The target is the iron-only hydrogenase system regulator from Bacteroidota.

Target sequence: MDQLVILGLMVKEKEKHAARLQRIFTKYGCSIKTRLGLNELDIPEAGEAGLIILELMGDIEECGRLENELHSIDGITVRKMTF

Starting nanobody, numbered sequentially along the chain: QVQLQESGGGLVQPGGSLRLSCAASGSIASAYLLGWYRQPPGKQREWVATISSTGSPNYADSVKGRFAISRDNAKNTVYLQMNDLKPEDTAVYYCNANFNDDNSWGQGTQVTVSS

Modelled complex:
Amino acid sequence: MDQLVILGLMVKEKEKHAARLQRIFTKYGCSIKTRLGLNELDIPEAGEAGLIILELMGDIEECGRLENELHSIDGITVRKMTF
Amino acid sequence: QVQLQESGGGLVQPGGSLRLSCAASGSIASAYLLGWYRQPPGKQREWVATISSTGSPNYADSVKGRFAISRDNAKNTVYLQMNDLKPEDTAVYYCNANFNDDNSWGQGTQVTVSS
């Protein structure tokens, strides 16, 4: 991978998605260099929300599949930064 | 943002074939990964096939040897040829295009494999 890729995940109703997110992170563990969980965001309309930041590494196609699986989850907003 | 529209779904008997098409509203030449995903009834969306910018395909084990993904950059279209279809292939099929700065999904096309 020739560039730095950061994913930001805003996860609504964090407990609802925790098991699925953990399975995805385990499945793509070789593509995740850093995972940072931040404080819960208190958004009244969205319930309890959390922010997860992922620094990606390794094969760009595997990283793309990780991103796509995260995008497929209702209640999770995925944003990507590429340097 | 590129918009994606799937077509080619339908009802087919076991052992039959379908070809799905995914038309993009703009260039797919710079997409580093194009793919097909499916959501079976009552289940989560799952990966089916991806194709890289250089044309290298990858497939989920459940579809290897039966499905073929291809891309036509001149027509801004991605295809999924599905052969030897089985009832477990029944799902809504979604097209995906992943760019450096963007990630686009289609609305889905229903594939039903039933006697």
């Amino acid at each position: 991978m020739d560039q730095l890729v950061i994913l930001g995940l805003m996860v609504k109703e964090k407990e609802k998605h925790a098991a699925r997110l953990q399975r995805i992170f385990t499945k793509y563990g070789c593509s995740i260099k850093t995972r940072l969980g931040l404080n819960e965001l208190d958004i009244p309309e969205a319930g309890e929300a959390g922010l997860i930041i992922l620094e990606l590494m390794g094969d760009i196609e595997e990283c793309g599949r990780l991103e796509n699986e995260l995008h497929s989850i209702d209640g999770i907003t995925v944003r990507k930064m590429t340097f | 943002q590129v918009q994606l529209q799937e077509s080619g779904g339908g009802l087919v008997q076991p052992g039959g074939s379908l070809r799905l098409s995914c038309a993009a509203s703009g260039s797919i030449a710079s997409a580093y990964l194009l793919g097909w995903y499916r959501q079976p009834p009552g289940k989560q969306r799952e990966w089916v096939a991806t194709i890289s910018s250089t044309g290298s395909p990858n497939y989920a084990d459940s579809v290897k040897g039966r499905f073929a993904i291809s891309r036509d950059n001149a027509k801004n279209t991605v295809y999924l040829q599905m052969n030897d279809l089985k009832p477990e292939d029944t799902a809504v099929y979604y097209c995906n295009a992943n760019f450096n700065d963007d990630n686009s999904w289609g609305q889905g096309t229903q594939v039903t494999v039933s006697s």

All structures and binding outcomes described here come from computation, not from experiment.

The first candidate, p.Leu33Phe+p.Thr50Ser, is predicted to weaken binding relative to the starting nanobody, the initial incumbent. Leu33 in CDR1 rests against target helix residues Glu61, Gly64 and Arg65, and Thr50 in CDR2 also meets Arg65. The candidate has no reliable pose. Phenylalanine may crowd the helix, or serine may give up useful packing.

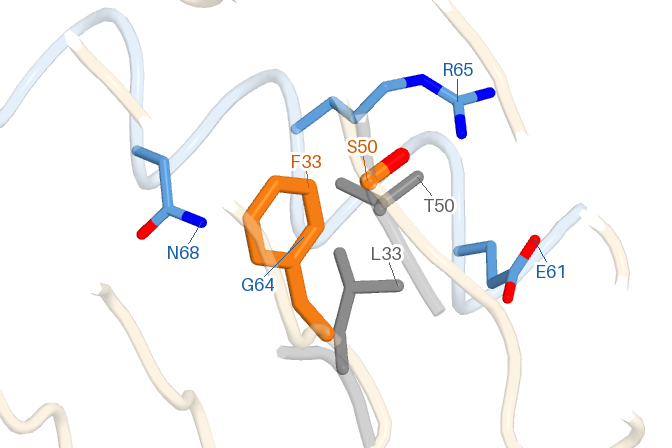
Mutations p.Leu33Phe+p.Thr50Ser, with old side chains in gray, new ones in orange and target Glu61, Gly64, Arg65 and Asn68 in blue. These views use one predicted model apiece and draw its polar contacts as dashes; some don't hold up in repeat predictions, and the text doesn't count them.

In CDR3, p.Phe99Leu+p.Asn103Gln gives a predicted loss. The incumbent's Phe99 backbone hydrogen-bonds to target Lys80, while Asn103 bonds to target Glu67 and Asn68 and lies against His71. The new binding mode is uncertain, but glutamine's extra length could misplace the amide.

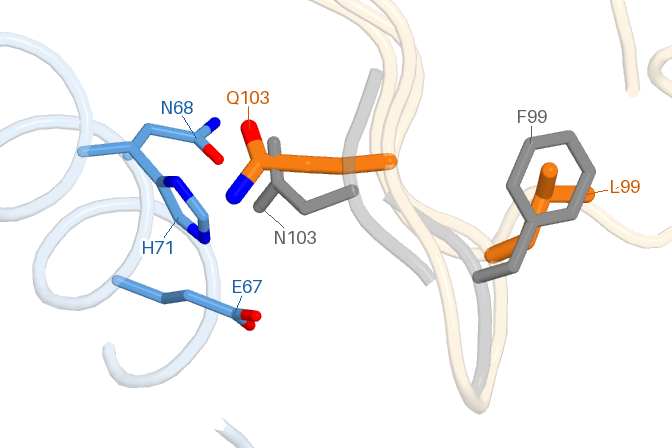
Mutations p.Phe99Leu+p.Asn103Gln near target Glu67, Asn68 and His71.

Candidate p.Asn96Glu+p.Asp102Glu, also in CDR3, is predicted to bind worse. Asn96 hydrogen-bonds to target Asn68, whereas Asp102 only grazes target Lys80. No dependable complex emerges, possibly because glutamate at 96 replaces a neutral amide with a longer, charged group that cannot donate a hydrogen bond.

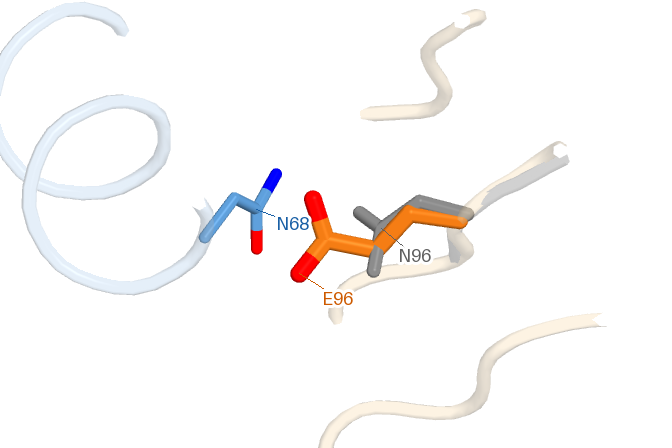
Mutation p.Asn96Glu, laid onto the incumbent's pose, with target Asn68.

Alone, p.Asn100Ile leaves predicted binding essentially unchanged and is not retained. Asn100 in CDR3 uses its backbone to bond to target strand residues Lys80 and Thr82. Isoleucine keeps the Lys80 bond and packs against target Gln3, Ile60 and Thr82, but the Thr82 bond disappears, as does one from binder Tyr32 to Lys80. These changes may cancel out.

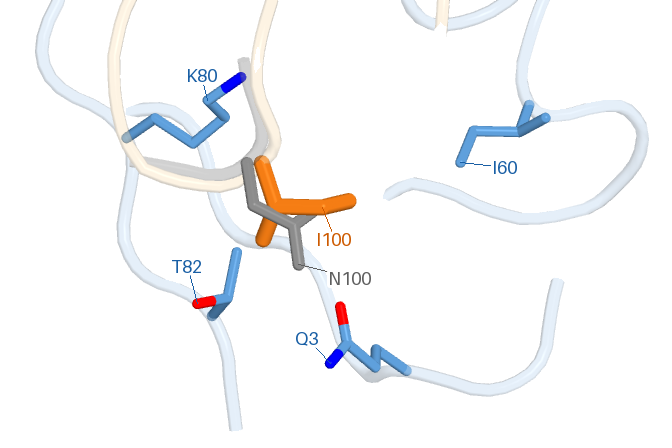
Mutation p.Asn100Ile among target Gln3, Ile60, Lys80 and Thr82.

The pair p.Phe99Trp+p.Asp101Leu is predicted to impair binding. Phe99 supplies a backbone bond to target Lys80, which Asp101 scarcely reaches. With no trustworthy pose, one can only suppose that the larger ring or the lost charge unsettles CDR3.

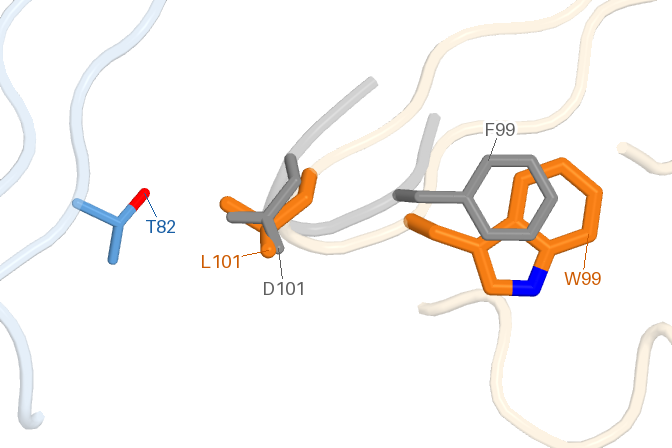
Mutations p.Phe99Trp+p.Asp101Leu with target Thr82.

A predicted loss follows p.Ser52Thr+p.Asn58Asp+p.Asn100Gln. In CDR2, Ser52 lies against target Glu61 and hydrogen-bonds to it, and Asn58 is at the fringe of target Glu61 and Arg65. Asn100 makes the strand bonds described above. Although each change is modest, the candidate cannot be placed with confidence, and the cause is unresolved.

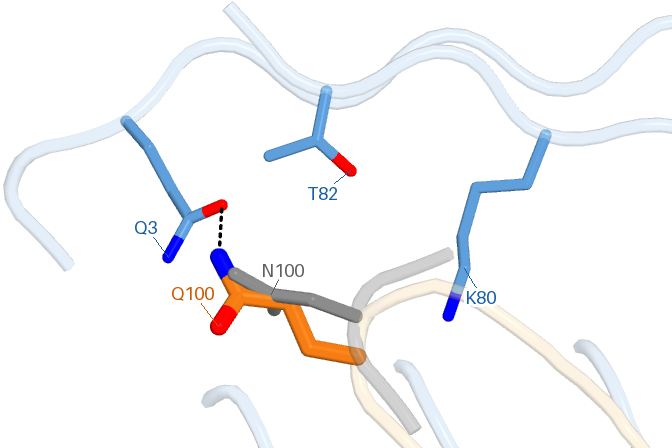
Mutation p.Asn100Gln beside target Gln3, Lys80 and Thr82.

Candidate p.Ser52Arg+p.Asn58Ile is predicted to weaken binding. Arginine could in principle pair with target Glu61, but no convincing pose results. It may be too large for the space Ser52 occupies, or isoleucine may suit the charged surface around target Arg65 poorly.

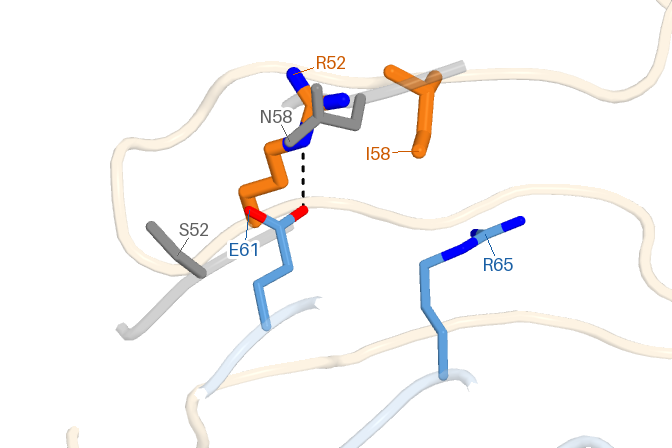
Mutations p.Ser52Arg+p.Asn58Ile near target Glu61 and Arg65.

Candidate p.Tyr32Ile+p.Ser53Gly+p.Asn58Glu is predicted to strengthen binding and becomes the incumbent. In CDR1, Tyr32 contacts target Ile60 and Gly64 and bonds to Lys80; Ile32 instead sits against Ile60 and Glu61. Position 53, previously without steady contact, now brushes target Glu61, and Glu58 only skims target Arg65.

Binder Asn98 gains a hydrogen bond to the target's Gly64 backbone, and binder Asn103 gains one to His71. Meanwhile, binder Leu33 loses its packing with Glu61, and Trp47 and Thr50 lose theirs with Arg65. The nanobody may settle differently on the helix, but no single mutation can be credited.

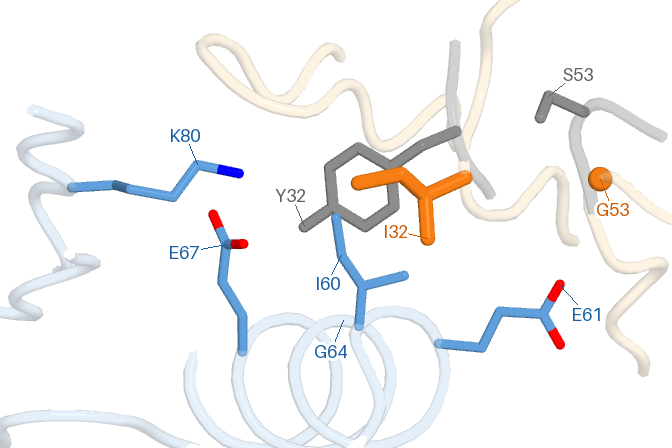
Mutations p.Tyr32Ile+p.Ser53Gly with target Ile60, Glu61, Gly64, Glu67 and Lys80.

With p.Gly53Tyr+p.Asp102Trp, binding is predicted to be far worse. Gly53 and Asp102 make only glancing contact with target Glu61 and Lys80, respectively. The candidate has no well-defined pose, suggesting that at least one of these loop positions cannot accommodate a large ring.

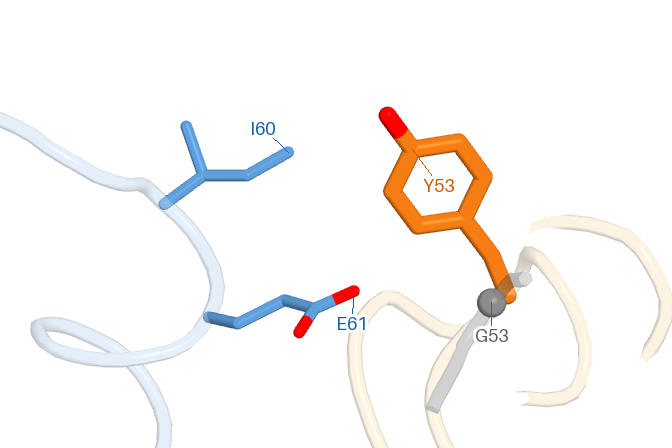
Mutation p.Gly53Tyr near target Ile60 and Glu61.

Candidate p.Ser52Ala+p.Asn100Ile yields a predicted gain and is carried forward. Ser52 by now hardly meets target Glu61, whereas alanine packs against it. Ile100 exchanges hydrogen bonds to target Gln3, Lys80 and Thr82 for packing against Gln3 and Ile60. The binder's Asp102 backbone picks up a bond to Lys80, while its Ile32 and Gln44 lose packing with target Glu61 and Arg20, respectively. Since p.Asn100Ile alone was neutral earlier, the gain may reflect the alanine, the changed background or the combination.

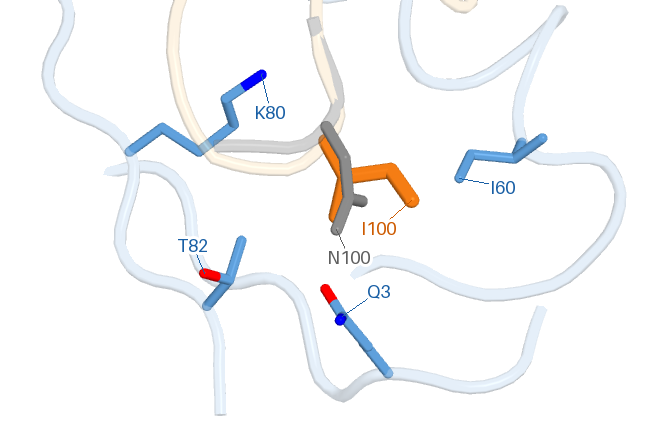
Mutation p.Asn100Ile with target Gln3, Ile60, Lys80 and Thr82.

A large predicted loss accompanies p.Phe99Leu+p.Ile100Asp. Leu99 loses the backbone bond to target Lys80. Asp100 makes such a bond but gives up the packing against target Gln3 and Ile60. Binder Asn98 and Asp102 also lose their Lys80 bonds, and binder Tyr37 its packing with target Asn68, although Gln44 regains packing with target Arg20. CDR3 appears to loosen its hold on the strand.

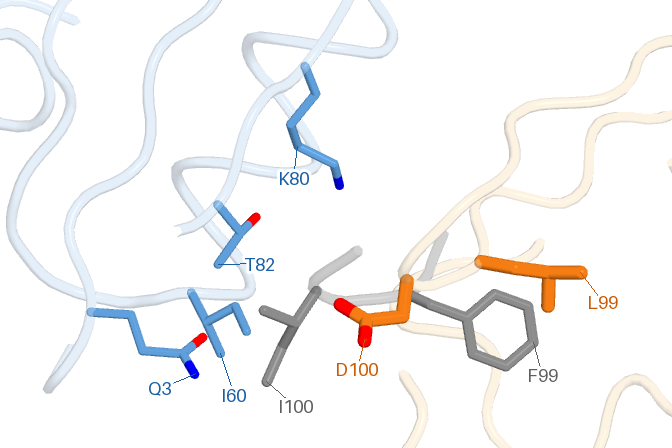
Mutations p.Phe99Leu+p.Ile100Asp with target Gln3, Ile60, Lys80 and Thr82.

The single mutation p.Asp102Gly is predicted to improve binding and joins the incumbent. The backbone bond to target Lys80 persists, and binder Ile32 again packs against target Glu61. The aspartate side chain thus seems dispensable, and glycine may let the loop take up its bound shape more easily.

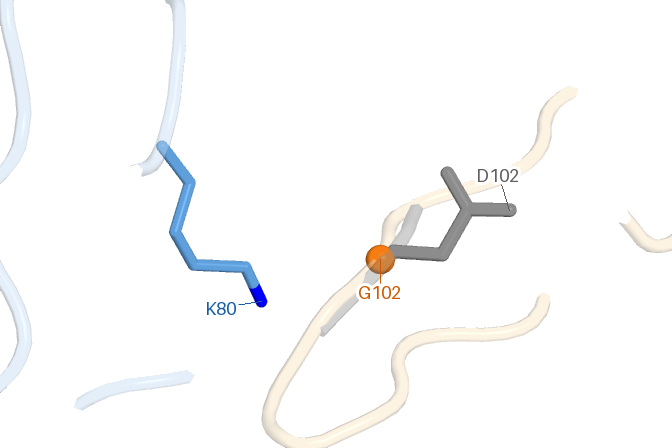
Mutation p.Asp102Gly beside target Lys80.

Candidate p.Thr54Tyr+p.Ile100Val is predicted to bind much worse. Thr54 in CDR2 is marginally in contact with target Glu61, while Ile100 packs against target Gln3 and Ile60 and now bonds through its backbone to Thr82. No credible pose remains. Tyrosine's bulk or valine's shorter reach could be responsible.

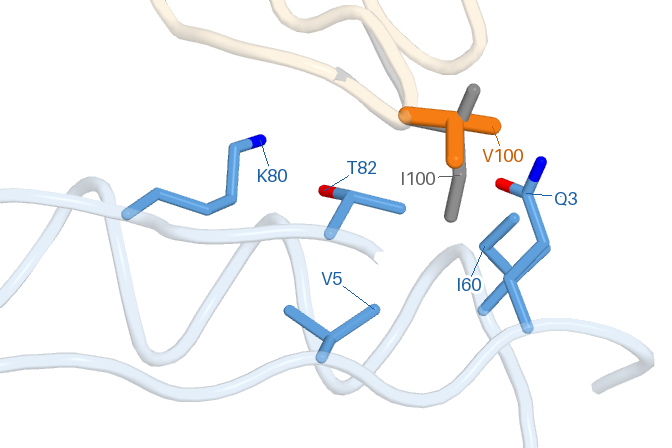
Mutation p.Ile100Val, laid onto the incumbent's pose, with target Gln3, Val5, Ile60, Lys80 and Thr82.

On its own, p.Ile100Gly is predicted to impair binding severely. Removing the side chain that packs against target Gln3 and Ile60 leaves the complex poorly defined. Asparagine is tolerated here in earlier designs, so the position probably needs some bulk or backbone restraint, rather than strictly a hydrophobic group.

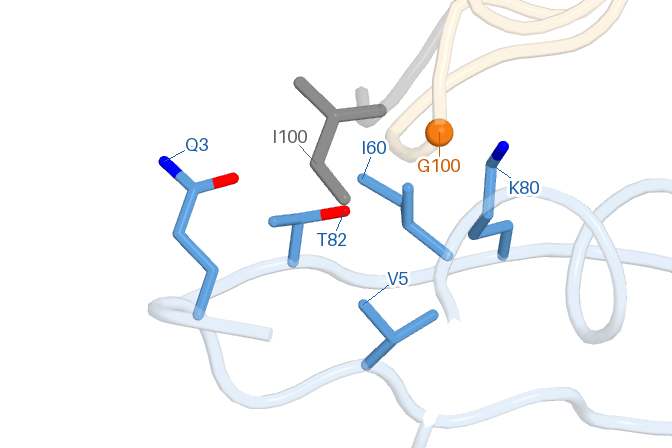
Mutation p.Ile100Gly, laid onto the incumbent's pose, with target Gln3, Val5, Ile60, Lys80 and Thr82.

Predicted binding holds about level with p.Ser56Thr+p.Pro57Leu, and the incumbent stays. Neither CDR2 position has a lasting contact with the target before or after mutation, which fits the neutral result.

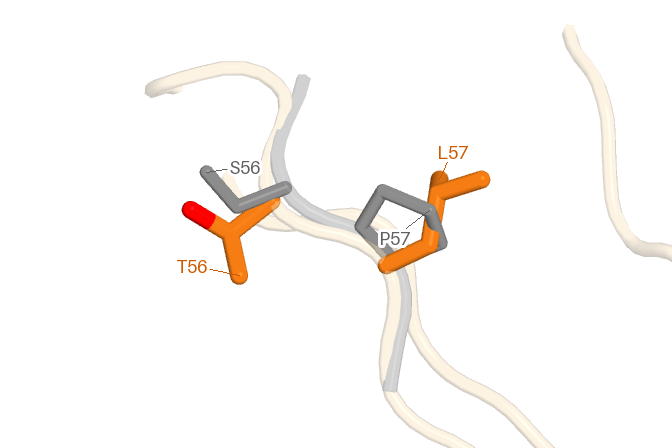
Mutations p.Ser56Thr+p.Pro57Leu, with no target residue close enough to draw.

Candidate p.Ser30Asn+p.Pro57Leu is predicted to bind better and replaces the incumbent. Neither position 30 in CDR1 nor position 57 steadily touches the target in either form, but the binder's Gly53 backbone gains a hydrogen bond to target Glu61. Direct contacts do not explain the gain, which may arise from a shift in loop shape.

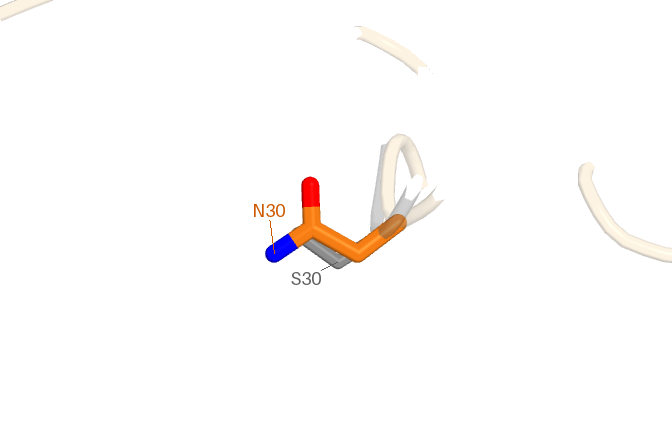
Mutation p.Ser30Asn, with no target residue within drawing range.

This candidate is the best overall, with a confidently modelled interface and far better predicted binding than the start. It carries p.Ser30Asn+p.Tyr32Ile+p.Ser52Ala+p.Ser53Gly+p.Pro57Leu+p.Asn58Glu+p.Asn100Ile+p.Asp102Gly.

Final sequence: QVQLQESGGGLVQPGGSLRLSCAASGSIANAILLGWYRQPPGKQREWVATIAGTGSLEYADSVKGRFAISRDNAKNTVYLQMNDLKPEDTAVYYCNANFIDGNSWGQGTQVTVSS

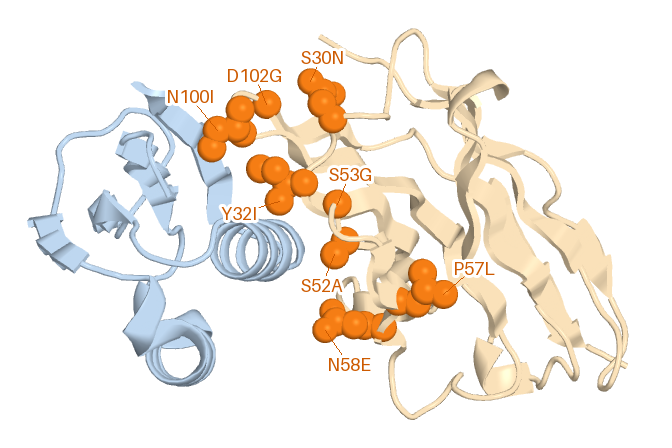
The final complex, with the target in pale blue, the nanobody in pale orange and side chains that differ from the start as orange spheres.

The predictions favor a binder that covers the target helix from Ile60 to Ser72 and holds the strand at Lys80 and Thr82. At one end of the helix, they favor aliphatic side chains at binder positions 32 and 33, and compact Ala52, Gly53 and Thr54 around target Glu61, with the latter two hydrogen-bonding to it. Binder Glu58 forms a salt bridge with target Arg65. Further along, the short, neutral amides of binder Asn96, Asn98 and Asn103 bond to target Glu67, Asn68 and His71, supported by framework Tyr37 and Trp105. At the strand, the preferred CDR3 offers backbone bonds from Phe99, Ile100 and Gly102, with the isoleucine packed against target Gln3 and Ile60.

The clearest change to avoid is glycine at binder position 100. The predictions also disfavor bulky residues at 52 to 54 or 102, replacement of Phe99, and longer side chains at 96 or 103, although these were tested only alongside other mutations.